Target, a tetratricopeptide repeat protein from Nitrospirota: MPNPRIEPLKKVLAIDPNDDVAWFGLGKAYMDDGNFEEAAKSLRQCVTVKPTYSAAYFALAQSLQKLNRLDECRTVCATGIDVSTKNGDAMVTKNLETLKLALGS

Starting nanobody (VHH), numbered sequentially like the target: QVQLVESGGGLVQAGGSLRLSCAASGFTSRNLFIHWYRQAPGKEREWVAAILIYRGFTHYADSVKGRFTISRDNAKNTVYLQMNSLKPEDTAVYYCNVESIFSSSDDPSYWGQGTQVTVSS

All structures and binding changes here were predicted by computation, and none was measured.

## Step 1: positions 57 and 103

Next to the starting template, the F57->D, S103->W variant was predicted to bind far worse. In CDR2, F57 had packed against target P8, K11, V12 and I15, whereas D57 held no lasting contact, plausibly because a small charged group suits that largely nonpolar patch poorly. In CDR3, W103 lost serine's backbone hydrogen bond to target R5 and only grazed K28 and D32. The pose shifted, and binder T58 lost its backbone hydrogen bond to target K11.

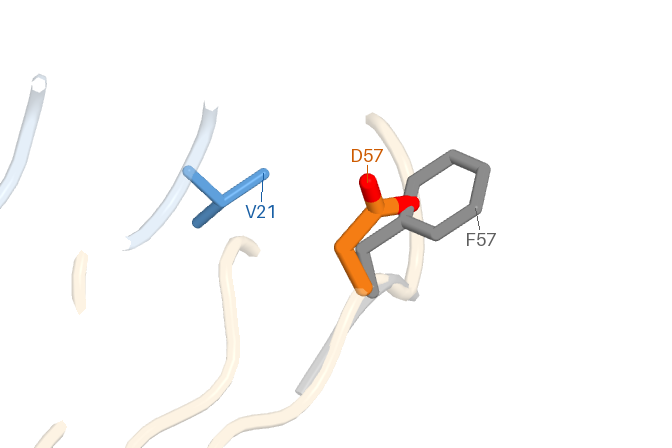
F57->D near target V21, with the old binder laid onto the new pose, the old side chain gray, the new one orange and target residues blue. Each close-up shows one of several predicted models, with close polar atoms joined by dashes; the text counts only contacts that most of the models share.

## Step 2: positions 54 and 57

Relative to the template, Y54->H with F57->Y made the nanobody a far poorer predicted binder. In CDR2, Y54 had hydrogen-bonded to and packed against target D19. Histidine shortened that side chain, while Y57 brought a hydroxyl to the patch around target V12. The variant could not be placed reliably, so neither change could be traced to new contacts.

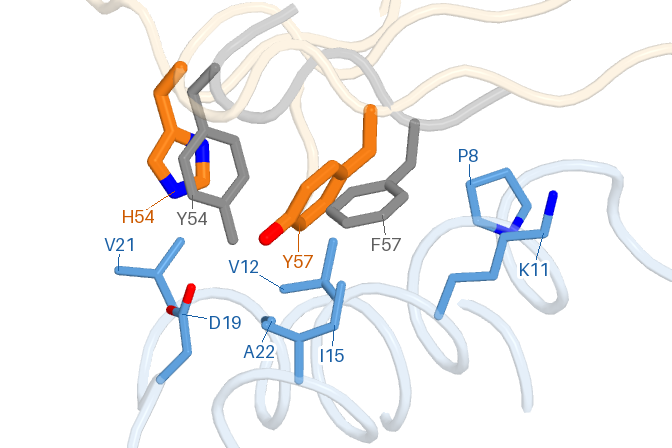
F57->Y and Y54->H with target P8, K11, V12, I15 and D19.

## Step 3: positions 52 and 59

The CDR2 pair L52->W and H59->V was predicted to reduce affinity. L52 had only brushed target P8, L9 and V12, while the larger W52 packed against V12, D19, V21 and A22. V59 traded histidine's contacts with target P4 and E7 for K11 and V12, keeping P8. The pose moved, taking binder F33 off target R5, and binder H35 and W47 off target P4. The added bulk may have displaced the binder more than it filled a gap.

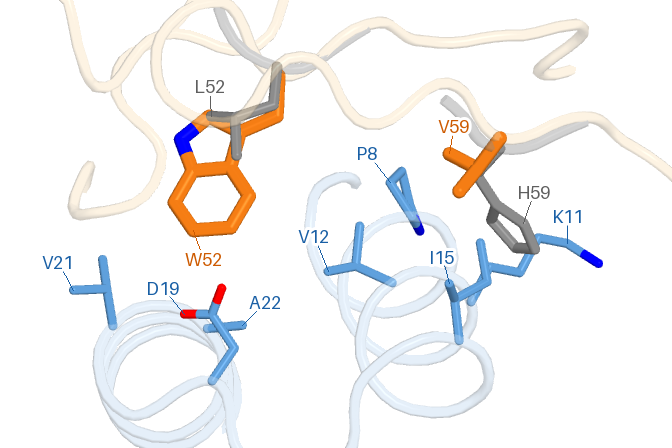
H59->V and L52->W with target P8, K11, V12, D19, V21 and A22, the old binder laid onto the new pose.

## Step 4: positions 31 and 59

For N31->M with H59->R, the prediction was greatly weakened binding compared with the template. N31 in CDR1 had made marginal contact with target V21, and H59 had rested on target P4, E7 and P8. Arginine might seem a partner for the acidic E7, but no dependable pose emerged to show such a pairing.

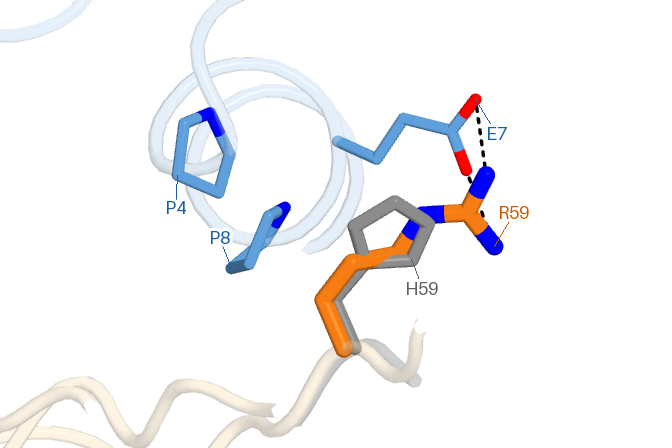
H59->R with target P4, E7 and P8.

## Step 5: position 101

As far as predicted binding went, I101->V was beneficial. This CDR3 residue kept its backbone hydrogen bond to target R5, while neighbouring F102 lost its contact with target G25. The contacts did not explain the gain, though a branched side chain one carbon smaller may have fitted more easily. V101 was carried into the template.

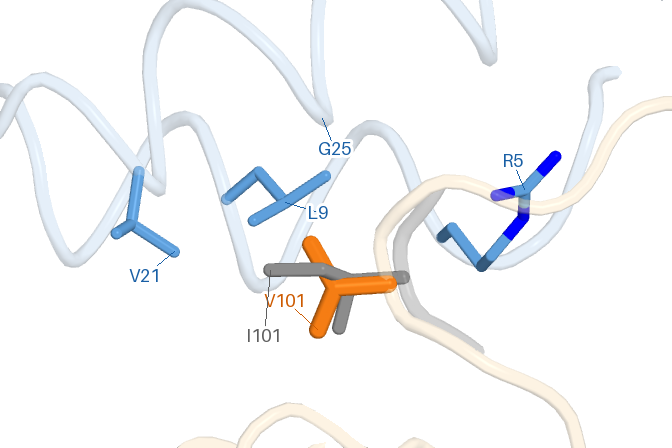
I101->V with target R5, L9, V21 and G25.

## Step 6: positions 57 and 103

Next to the template, the F57->L, S103->A variant was predicted to bind better. L57 still covered target P8, K11 and V12, giving up only I15, and A103 preserved the backbone hydrogen bond to target R5, which needs no serine hydroxyl. Binder H59 left target P4 and gained packing and a hydrogen bond with K11. Binder R55 gained packing on target D16, while framework W47 lost target M1. The smaller side chains may have let the loops settle closer. Both mutations joined the template, with their separate contributions unknown.

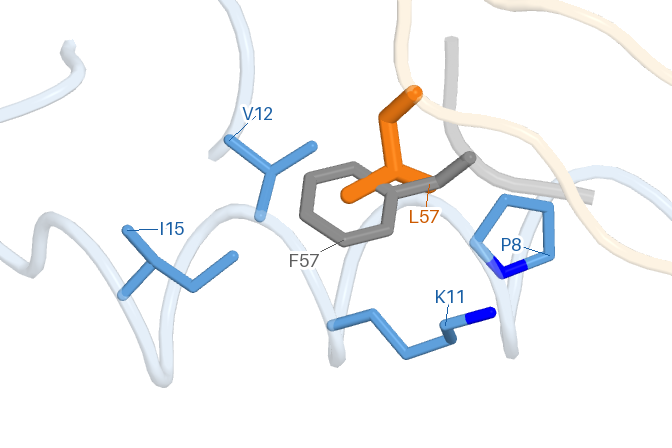
F57->L with target P8, K11, V12 and I15.

## Step 7: positions 54 and 57

Relative to the template, Y54->F with L57->F gave a much poorer predicted binder. By now Y54 hydrogen-bonded to target D19 and the backbone of A22, and packed on D19 and V21. F54 kept no stable contact, suggesting that the hydroxyl had anchored the ring. F57 regained target I15, but the new contacts that binder H59 and R55 had made in step 6 disappeared.

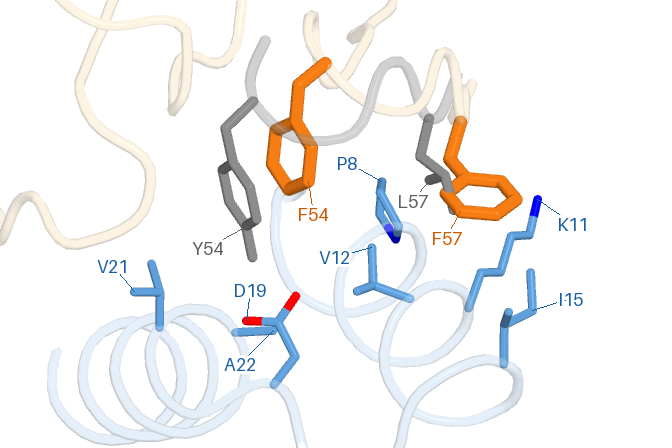
L57->F and Y54->F with target K11, V12, I15, D19, V21 and A22.

## Step 8: position 104

S104->N was predicted to reduce affinity sharply. In CDR3, serine had only skimmed target D32, whereas asparagine packed against it. That closer contact did not account for the loss, although asparagine could have strained the local loop shape.

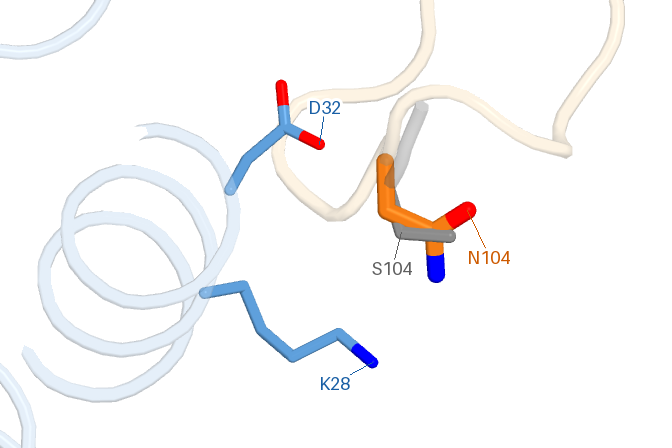
S104->N with target K28 and D32.

## Step 9: positions 54 and 103

For Y54->F with A103->G, predicted binding was far weaker than the template's, and the pose was uncertain. Phenylalanine removed the hydroxyl available to target D19 and A22. Glycine could in principle keep the backbone bond to target R5, but its flexibility may have loosened CDR3. Either mutation could have been responsible.

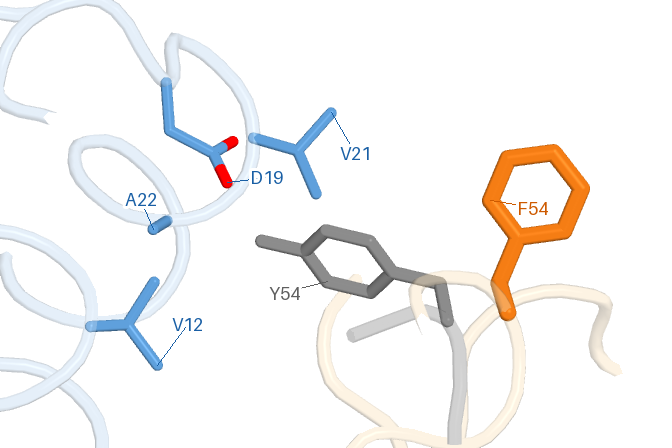
Y54->F with target V12, D19, V21 and A22.

## Step 10: positions 33 and 103

For predicted binding, F33->Y with A103->I was strongly detrimental. F33 in CDR1 had packed against target R5, P8 and L9, where an added hydroxyl might be buried without a partner. Isoleucine added bulk where A103 bonded to target R5. With no reliable pose, both explanations remained tentative.

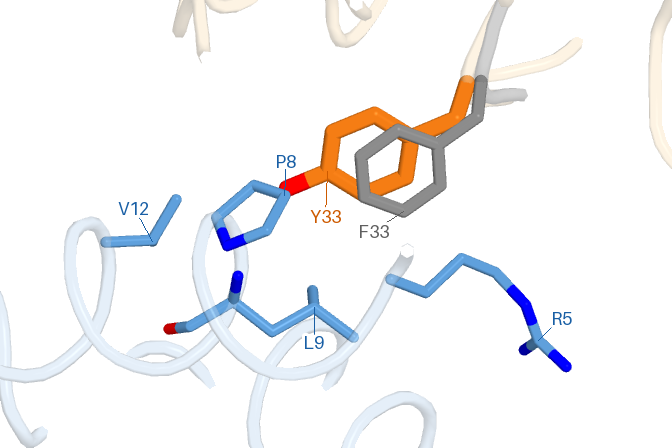
F33->Y with target R5, P8, L9 and V12, the variant laid onto the earlier design's pose.

## Step 11: positions 55 and 103

Next to the template, the R55->H, A103->E variant was predicted to bind far worse and could not be positioned with confidence. R55 in CDR2 had formed salt bridges with target D16 and D19 and packed on V12 and D16. Histidine, shorter and mostly neutral, was unlikely to replace those bridges. Glutamate offered a charge complementary to target R5, but also enlarged position 103.

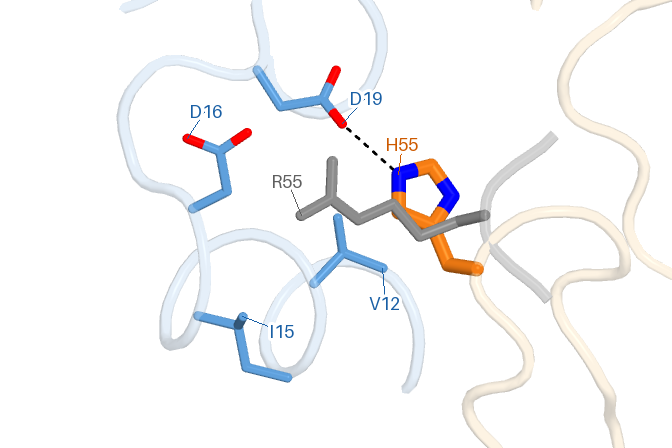
R55->H with target V12, I15, D16 and D19.

## Step 12: positions 54 and 102

Relative to the template, Y54->L with F102->Y produced a far poorer predicted binder, without a trustworthy pose. Leucine could not supply tyrosine's hydrogen bonds to target D19 and A22. In this template, F102 lay against target V21, F24 and G25, a nonpolar helical surface that may have had little use for a hydroxyl.

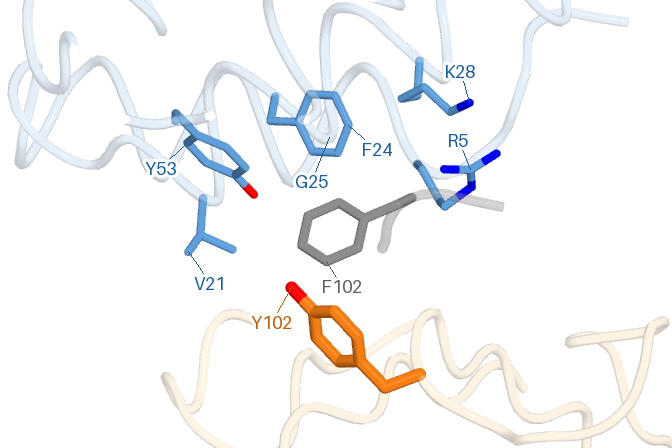
F102->Y with target V21, F24, G25, K28 and Y53, the variant laid onto the earlier design's pose.

## Step 13: positions 32 and 56

L32->I with G56->D was predicted to enhance affinity. Neither binder position, in CDR1 and CDR2 respectively, touched the target consistently before or after, so contacts offered no explanation. An indirect effect on loop shape was possible. Both mutations were carried into the template.

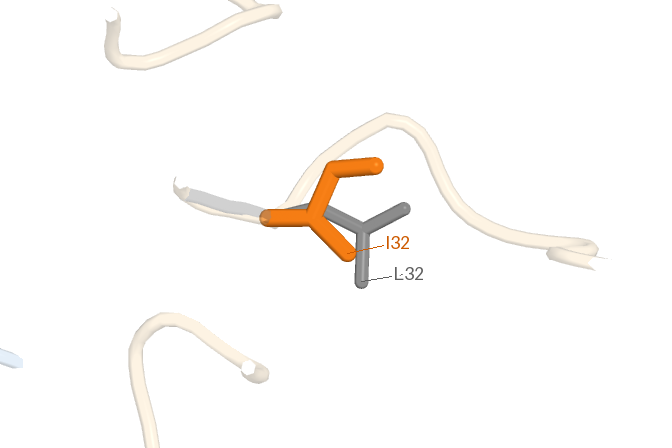
L32->I, with no target residue close enough to be drawn.

## Step 14: positions 54 and 57

For Y54->H with L57->F, predicted binding fell far below the template's. H54 still packed on target V21 but lost D19 and the hydrogen bond to A22. F57 touched the same target residues as leucine, and binder F102 lost target G25. The missing hydrogen bonds seemed the likelier cause, since every variant lacking Y54 had fared much worse, though each also carried another mutation.

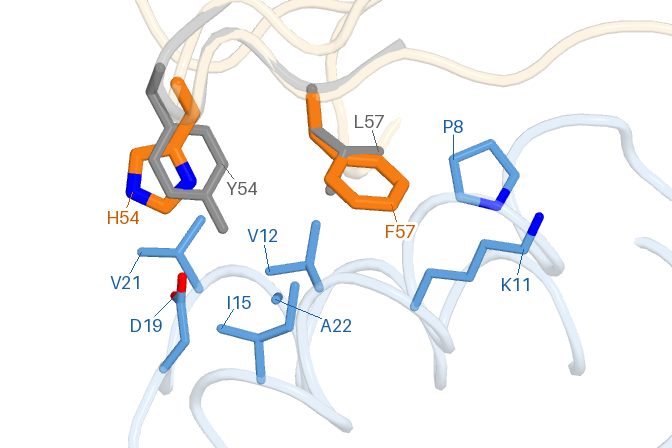
L57->F and Y54->H with target P8, K11, V12, D19, V21 and A22.

## Step 15: position 105

In terms of predicted binding, S105->R was roughly neutral. Both CDR3 residues hydrogen-bonded through their backbone to target D32. Arginine replaced serine's side-chain bond with one to the D32 backbone and added packing, but formed no salt bridge. The exchange apparently balanced out, and the template kept S105.

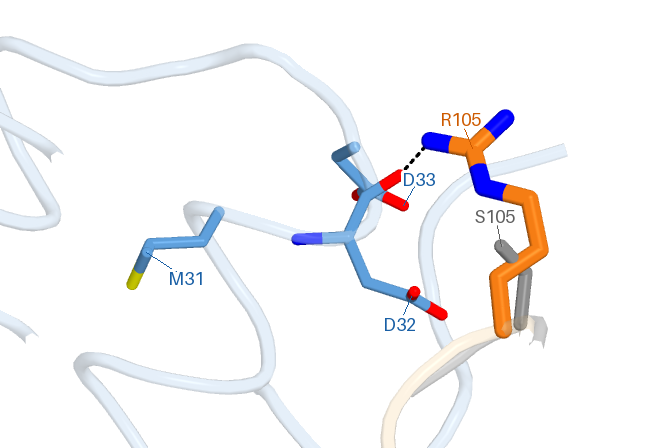
S105->R with target M31, D32 and D33.

## Step 16: position 103

Next to the template, the A103->I variant was predicted to bind far worse. Isoleucine packed against target R5 but lost the backbone hydrogen bond to it, and binder F102 lost target G25. The branched side chain probably held the loop away from the target. Made alone here, this mutation could by itself have explained the loss in step 10.

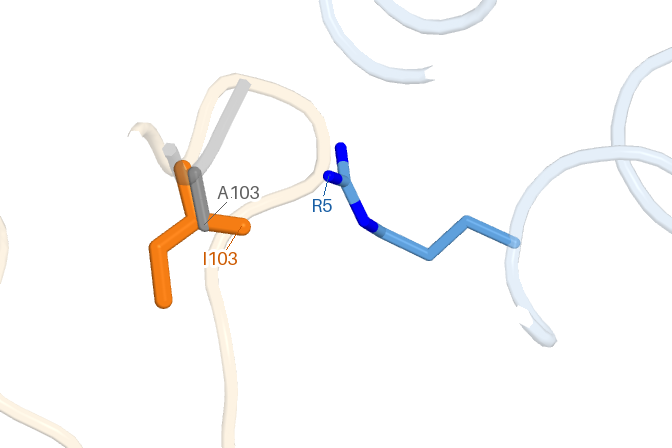
A103->I with target R5.

## The best design and what the target favored

The step 13 template, carrying L32->I, G56->D, F57->L, I101->V and S103->A, was the best overall. It had a confidently modelled interface and was predicted to bind far better than the start.

Final sequence: QVQLVESGGGLVQAGGSLRLSCAASGFTSRNIFIHWYRQAPGKEREWVAAILIYRDLTHYADSVKGRFTISRDNAKNTVYLQMNSLKPEDTAVYYCNVESVFASSDDPSYWGQGTQVTVSS

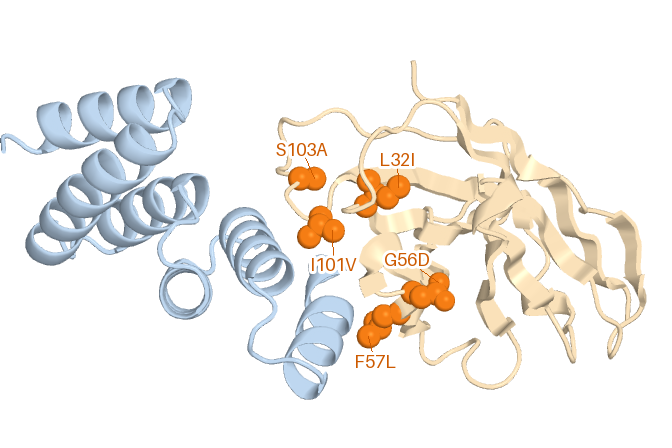
The whole final complex, with the target pale blue, the binder pale orange and side chains that differ from the start as orange spheres.

Around target R5, the predictions favored binder E99 for a salt bridge and compact residues at 101 and 103, whose backbones supplied hydrogen bonds. Valine suited 101, and alanine or serine suited 103. Further along CDR3, they favored serine over asparagine at 104, while 105 accepted serine or arginine against target D32.

At the acidic loop holding target D16 and D19, they favored keeping the positive charge of binder R55 and the hydroxyl-bearing ring of Y54. On the helical surfaces, they favored nonpolar packing, with binder F33 on target R5, P8 and L9, binder L57 on target P8, K11 and V12, and binder F102 on target V21, F24 and G25. Binder T58 and H59 hydrogen-bonded to target K11, and binder H35 and W47 covered target P4.

The clearest things to avoid were isoleucine at 103 and asparagine at 104. On the weaker evidence of paired mutations, the predictions also disfavored replacing Y54, R55 or H59, adding polar groups at 33, 57 or 102, enlarging 52, and placing glycine or other large residues at 103.